# Nanobody design against a DUF6265 domain-containing protein

Target, a DUF6265 domain-containing protein from Bacteroidota: MNRFNTFFTLLLIAAATVSCQTPFRHNSALETLAPIEGVWEATGNTIFYEQWKLTPDSGYVGYAYSINNGTDTMFSEKLRIAQVDDSVYYQAIVHRQNQGRRVSFALVEYNKNHWVFENPAHDYPNRITYRIDENNRLYTRVENMEGKKVIEFSFRKINQ

Starting nanobody, numbered sequentially along the chain: QVQLQESGGGLVQAGGSLRLSCAASGSTLGDLDVGWYRQAPGKEREFVATIDSDGSTNYADSVKGRFTISRDNAKNTVYLQMNSLKPEDTAVYYCAVLLKLPSGPGRIPAYWGQGTQVTVSS

A model of the two together, with the target as the first chain:
Amino acid sequence: MNRFNTFFTLLLIAAATVSCQTPFRHNSALETLAPIEGVWEATGNTIFYEQWKLTPDSGYVGYAYSINNGTDTMFSEKLRIAQVDDSVYYQAIVHRQNQGRRVSFALVEYNKNHWVFENPAHDYPNRITYRIDENNRLYTRVENMEGKKVIEFSFRKINQ
Amino acid sequence: QVQLQESGGGLVQAGGSLRLSCAASGSTLGDLDVGWYRQAPGKEREFVATIDSDGSTNYADSVKGRFTISRDNAKNTVYLQMNSLKPEDTAVYYCAVLLKLPSGPGRIPAYWGQGTQVTVSS
């Protein structure tokens, strides 16, 4: 009676341990983001830059900044795109805070030239969208979850 | 793409008043933070006033009590009422939509209008 139940119990324990052995696999969405690498200058009636660089862990570190006519940086925001656990996140890093807080937006939709990041719990923005067209122009959009409070940028790549 | 158009500038004597308008296409200004800036000849562009999406306002010290920023959401327009004008208020006035940075409370101009000239004669 008990020997059959004991063997079955041990088999279930082994199956459970096997199912937990690889909780964090490489998320191939990171490779799709490679086209964002470089230095980007906003076009239109704005003065704004984004810079993205591939990191050794197949993630990206970025900077969003504005320059005052070649003299001083008016502002900067440090950015990261990286895998955390099973998911890819766009992270904005709170500058000057003792706590080193990050605001993270999960990648919820992507293809080879379009990426949507969301954080419904953040005040604003809640959605950040990157898109690259066939002419290697970068388009970015920020908005709330209702698709309102929309701000958009268009960028051209520049050599650095 | 968002376009901002200022209007209402002109020539006015010291002590007079003007109301500037900032009308938008391609965006709903009532959802956004909007600011007025000005640039006098040979000077850097400087902050004048802001109105946030929640209606909160802020002013440069040089214009407090004389200038009032307001919004008419039905007309998708932001206004700057300028009273008790002085010759030193002479500048090109620009409206701007402000981007709230994802990382914190900072705001930067995201889009600019083309500007409207205000000239205050003594």

All structures and effects described here were predicted computationally, and none was measured in an experiment.

1. K100V+Y111N was computed to be unfavorable relative to the starting design, the first reference. In the binder's CDR3, K100 had formed a salt bridge with target D123, whereas valine kept only the packing on target Y124. Y111 had lain against target I151 and E152 and hydrogen-bonded to the E152 backbone. Asparagine gave these up for a backbone hydrogen bond to target T46. Losing either the charge pair or the aromatic ring could explain the result.

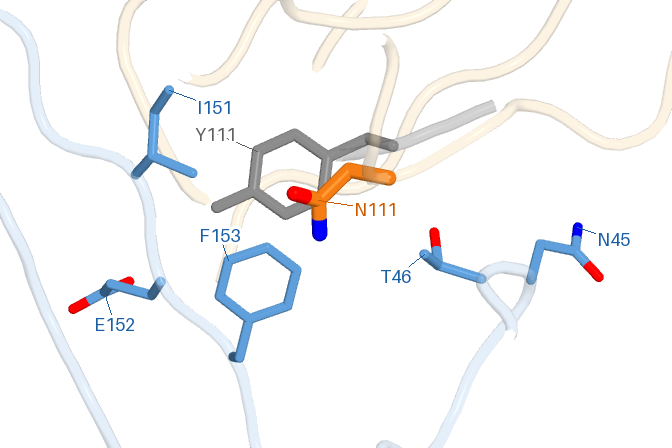
Y111N beside target N45, T46, I151, E152 and F153, with the old side chain in gray, the new one in orange and target residues in blue. In every panel, a dashed line is a polar contact in that particular model; the discussion ignores those that don't recur across predictions.

2. P102N+S103Y was predicted to weaken binding. P102, in CDR3, had sat against target E77 and the nonpolar F105, P125 and I128. Asparagine hydrogen-bonded to E77 but left the nonpolar group. Next to it, tyrosine kept only the contact with target V94 and lost the hydrogen bonds that S103 had made to E77. The pair seemed to sacrifice both hydrophobic packing and a well-placed small polar residue.

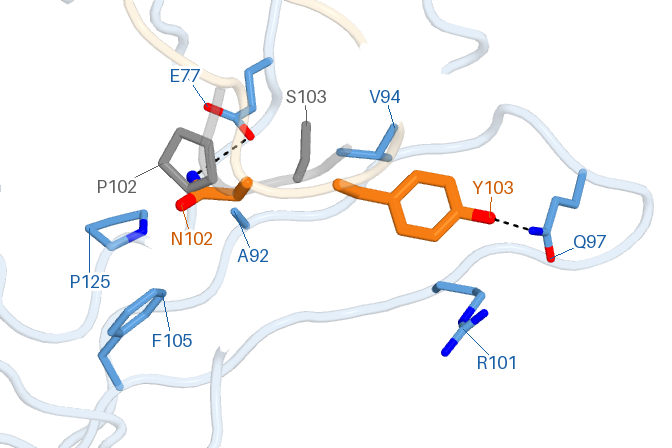
P102N+S103Y with target E77, A92, V94, F105 and P125.

3. L99S+L101F made the nanobody much less likely to bind, by the model. CDR3 residue L99 had packed against I151 and F153 on a target strand, and the shorter, polar serine reached only I151. At binder position 101, phenylalanine lay on target F48 instead of F75. Framework W112 also lost its backbone-to-backbone hydrogen bond with target N45. Poorer hydrophobic cover is a plausible cause, though the two changes were not separated.

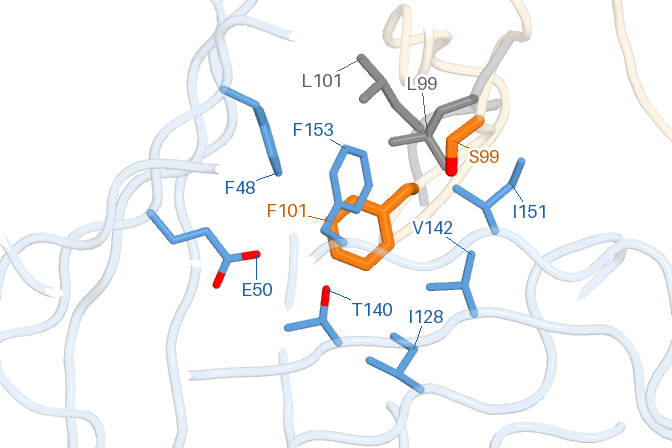
L99S+L101F with target F48, V142, I151 and F153.

4. P102R+Y111E was computed to be strongly unfavorable. Arginine formed salt bridges with target E50 and E77 and a hydrogen bond to Y90, but lost proline's contact with F105. Glutamate at binder position 111 rested on target F153, without tyrosine's contacts to I151 and E152. The new salt bridges did not rescue the pair, perhaps because placing charges against nonpolar surface carries a desolvation cost.

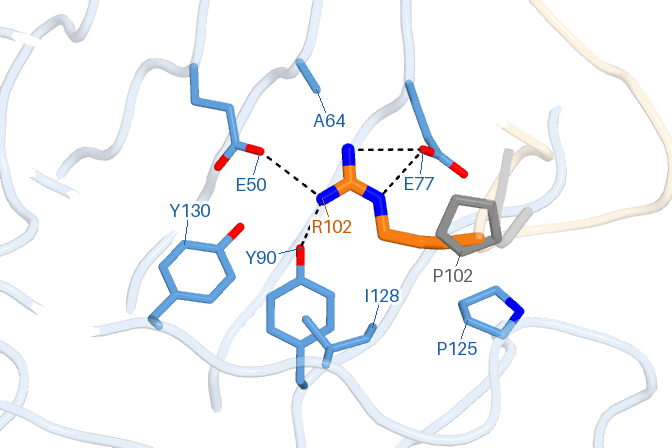
P102R with target E50, E77, Y90, P125 and I128.

5. L32W+P109S was expected to hurt a great deal. L32, in CDR1, had packed against target K149 and I151, while P109 in CDR3 had only grazed target T46. The model could not place this variant on the target with confidence, so there were no new contacts to interpret. Tryptophan may have been too bulky, or the loop may have needed proline's rigidity.

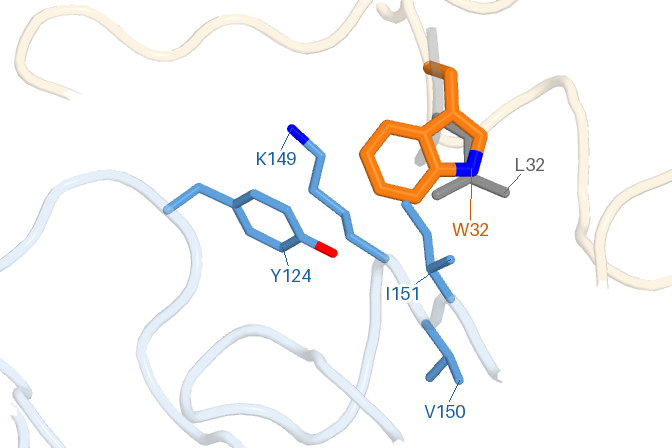
L32W with target Y124, K149, V150 and I151.

6. I108A+Y111T was predicted to weaken binding. CDR3 residue I108 had spanned target F48 and F75, and alanine reached only F75. Threonine at binder position 111 merely brushed target N45, T46 and E152, losing tyrosine's packing on I151 and its hydrogen bond. Both changes shortened a side chain and probably left nonpolar target surface uncovered.

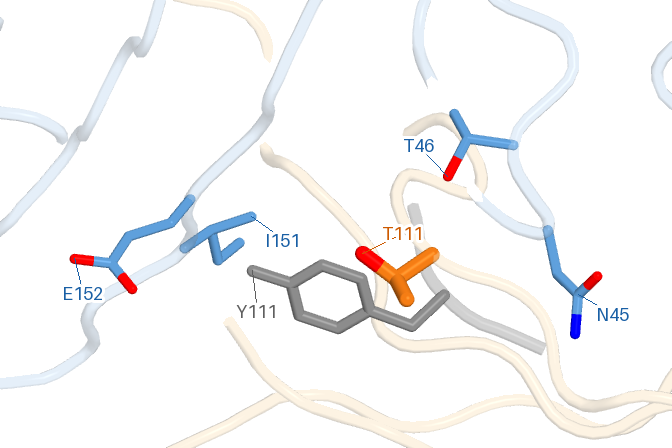
Y111T with target N45, T46, I151 and E152.

7. P102S alone was computed to be highly unfavorable. Serine lost proline's packing on target F105, P125 and I128 and made only glancing contact with E77, V103 and H122. The binder shifted on the target, its L101 left target F75, and its S103 lost the side-chain hydrogen bond to E77. This suggested that nonpolar bulk at position 102 anchored the surrounding loop.

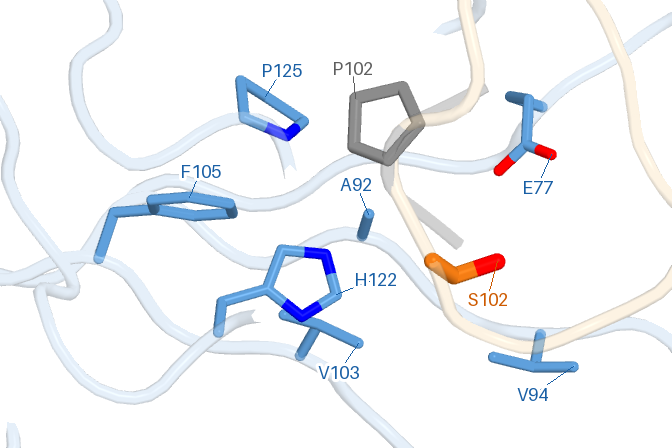
P102S with target E77, V103, F105, H122 and P125.

8. P102L was predicted to strengthen binding. Leucine kept the contacts with target F105 and P125, reached A92 in place of I128, and made a backbone hydrogen bond to E77. Binder Y111 also gained packing on target F153, while S103 lost its contact with A92. Leucine may suit the site because it is hydrophobic and, unlike proline, has a backbone NH to donate. This variant became the reference.

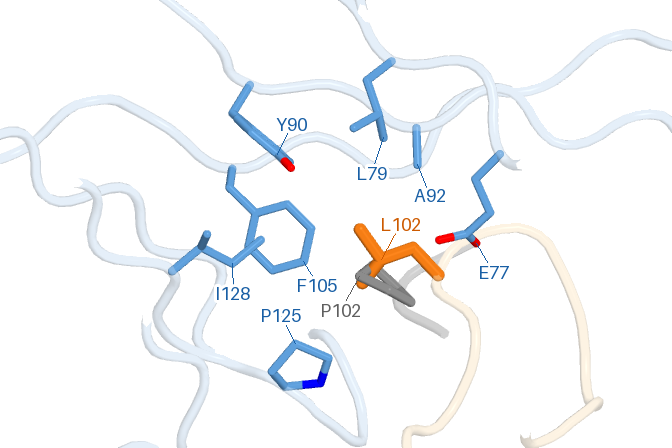
P102L with target E77, A92, F105, P125 and I128.

9. D31L was computed to be about neutral. In CDR1, D31 had packed against K149 in a target loop, and leucine hardly reached that residue. Binder L102 picked up a contact with target I128. Removing the negative charge beside the lysine had no clear cost, which suggested that the aspartate contributed little. The reference was unchanged.

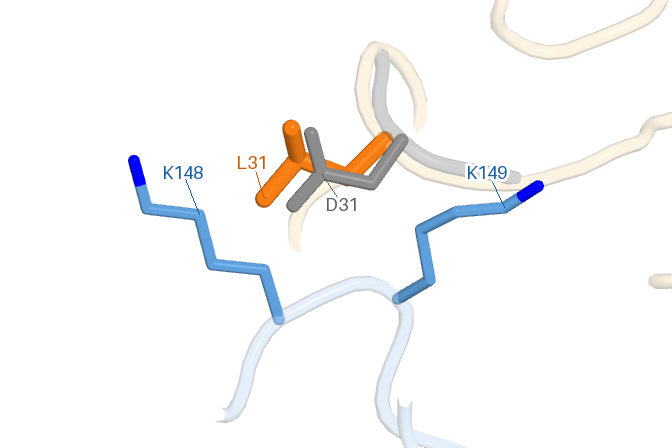
D31L with target K148 and K149.

10. L32F+S103A left the binder about as likely to bind, by the model. Phenylalanine kept leucine's contacts with target K149 and I151 and added V150. Alanine lost serine's side-chain hydrogen bond to target E77, but kept the backbone one and packed on target A92 and V103. The changes may each have been minor or may have offset one another. Neither was carried forward from this variant.

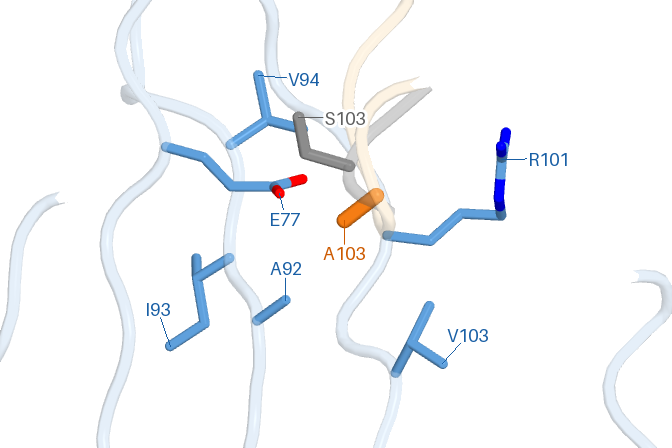
S103A with target E77, A92, V94 and V103.

11. S103K was expected to hurt severely. Serine had hydrogen-bonded to target E77 through both backbone and side chain, and with lysine the model found no reliable binding arrangement. A positive charge near a glutamate might look attractive, but the long side chain probably did not fit. A need for a small residue would also agree with the earlier alanine and tyrosine variants.

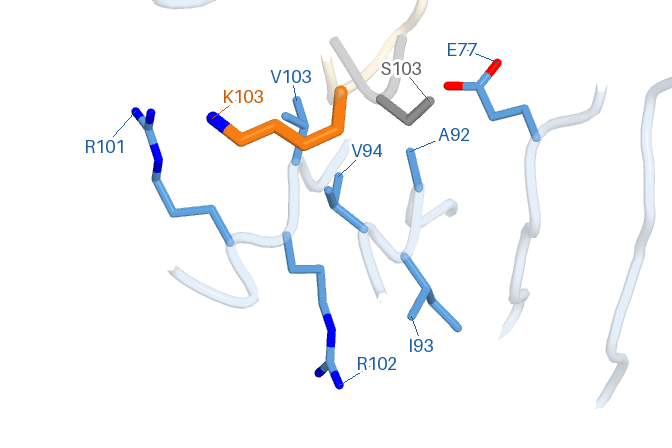
S103K with target E77, A92, V94, R101 and V103.

12. L32F+R107Y was computed to be favorable. Phenylalanine packed on target K149 and I151, as leucine had. R107 in CDR3 had made no consistent target contact, and tyrosine only skimmed target F75. New contacts appeared in the binder's framework, where E44 met target N68 and N69 and R45 met target M74, while binder S53 lost a hydrogen bond to K149. The local contacts did not readily explain the gain, and neither change was tested alone. Both entered the reference.

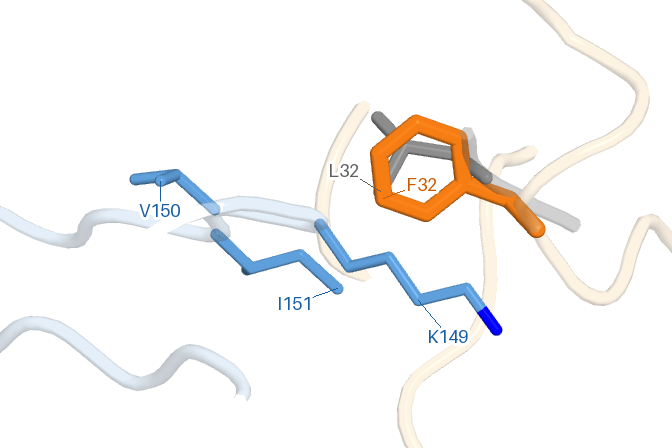
L32F with target K149, V150 and I151.

13. L102P, which restored the starting residue, was predicted to weaken binding greatly. Proline still packed against target F105 and P125, but lost leucine's contacts with A92 and H122 and its backbone hydrogen bond to E77. Binder I108 also lost contact with target F153. The reversal supported the inference from variant 8 that this site favors a hydrophobic residue with an available backbone NH.

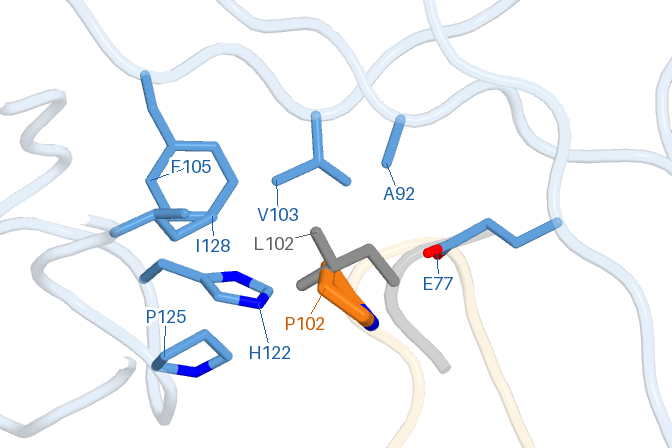
L102P with target E77, A92, F105, H122 and P125.

14. D31T+F32N made binding less likely, by the model. Threonine formed a backbone hydrogen bond to target K149, where aspartate had simply packed. Asparagine lost phenylalanine's packing on K149 and only just reached I151. Since binder position 31 had tolerated leucine, the loss of nonpolar surface at 32 was the likelier cause, although it was not isolated.

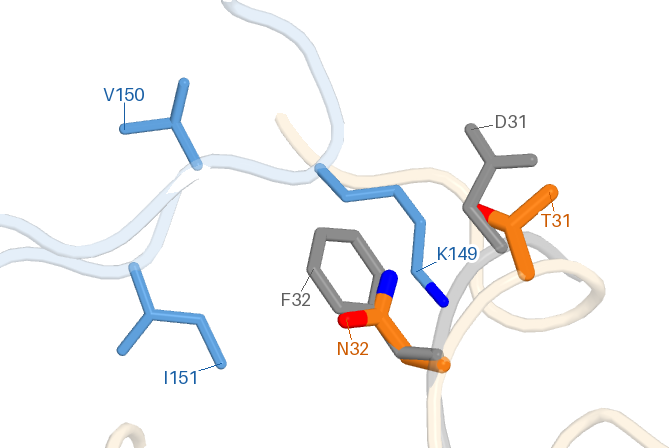
D31T+F32N with target K149, V150 and I151.

15. L101N+I108V was computed to be unfavorable. Asparagine kept leucine's contact with target E77 and added F75, and valine touched the same target F48, F75 and F153 as isoleucine. Elsewhere, binder R45 lost its packing on target M74, and P109 lost its packing on F75. The changed residues' own contacts did not account for the decline, though both changes reduced the loop's hydrophobic bulk.

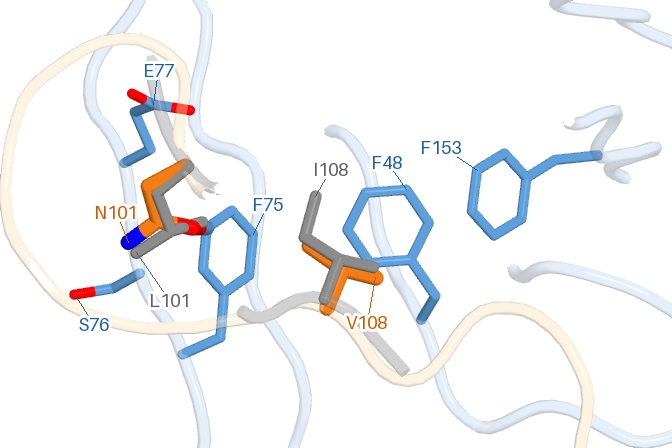
L101N+I108V with target F48, F75, E77 and F153.

16. F32L+L99Y was expected to hurt substantially. Leucine at binder position 32 kept target K149 but lost I151. Tyrosine at 99 retained target V142, I151 and F153 but lost Y124, and binder I108 and P109 lost contact with target F153 and M74, respectively. Leucine at 32 had served in earlier references, so a poor fit of the larger tyrosine seemed the more likely cause, but the pair could not establish that.

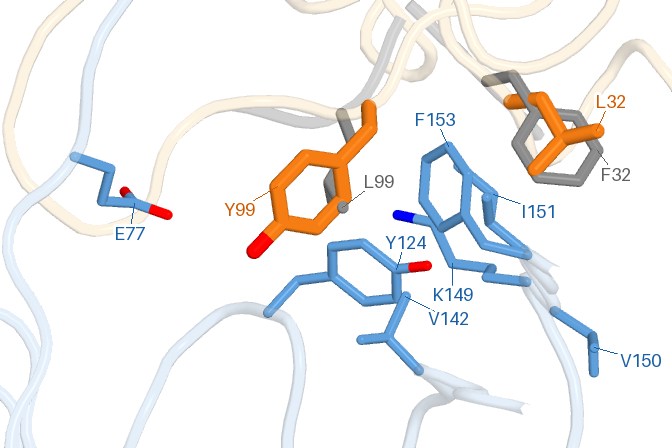
F32L+L99Y with target Y124, V142, K149, I151 and F153.

The best design overall was variant 12, which carried L32F+P102L+R107Y. It was computed to be far more favorable than the start, and its interface was predicted with confidence.

Final sequence: QVQLQESGGGLVQAGGSLRLSCAASGSTLGDFDVGWYRQAPGKEREFVATIDSDGSTNYADSVKGRFTISRDNAKNTVYLQMNSLKPEDTAVYYCAVLLKLLSGPGYIPAYWGQGTQVTVSS

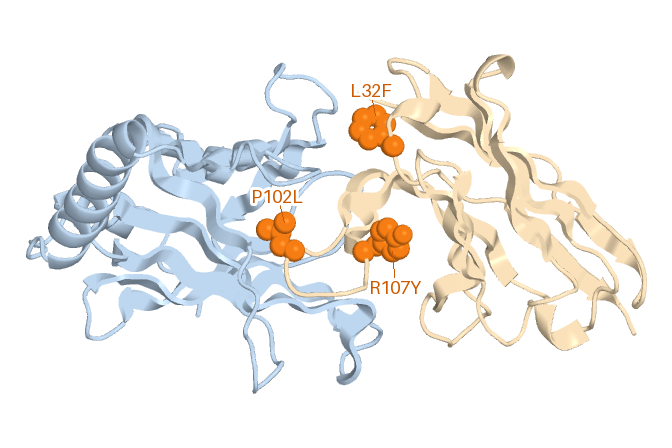
The final complex, with the target in pale blue, the binder in pale orange and the side chains that differ from the start as orange spheres.

Against this target, the predictions favored a largely hydrophobic CDR3 secured by a few hydrogen bonds. The clearest preference was for leucine at binder position 102, packed against target A92, F105, H122 and P125, with its backbone bonded to E77. Proline was poorer there, and serine was much poorer than proline. At neighboring position 103 they favored a small residue: serine hydrogen-bonded to target E77, alanine appeared tolerable, and lysine was strongly disfavored.

The remaining preferences rested on paired changes and were less certain. The target's I151–F153 strand was best covered by leucine at binder position 99, tyrosine at 111 and phenylalanine or leucine at 32. Isoleucine at 108 lay against target F48, F75 and F153, and the best design also kept K100, L101 and P109. Tyrosine at 107 came with a gain despite little direct contact, while position 31 tolerated the loss of its charge. The predictions argued against shrinking the nonpolar contact residues or making them polar, against much larger rings at 32, 99 or 103, and against trading hydrophobic packing for charges, even when new salt bridges formed.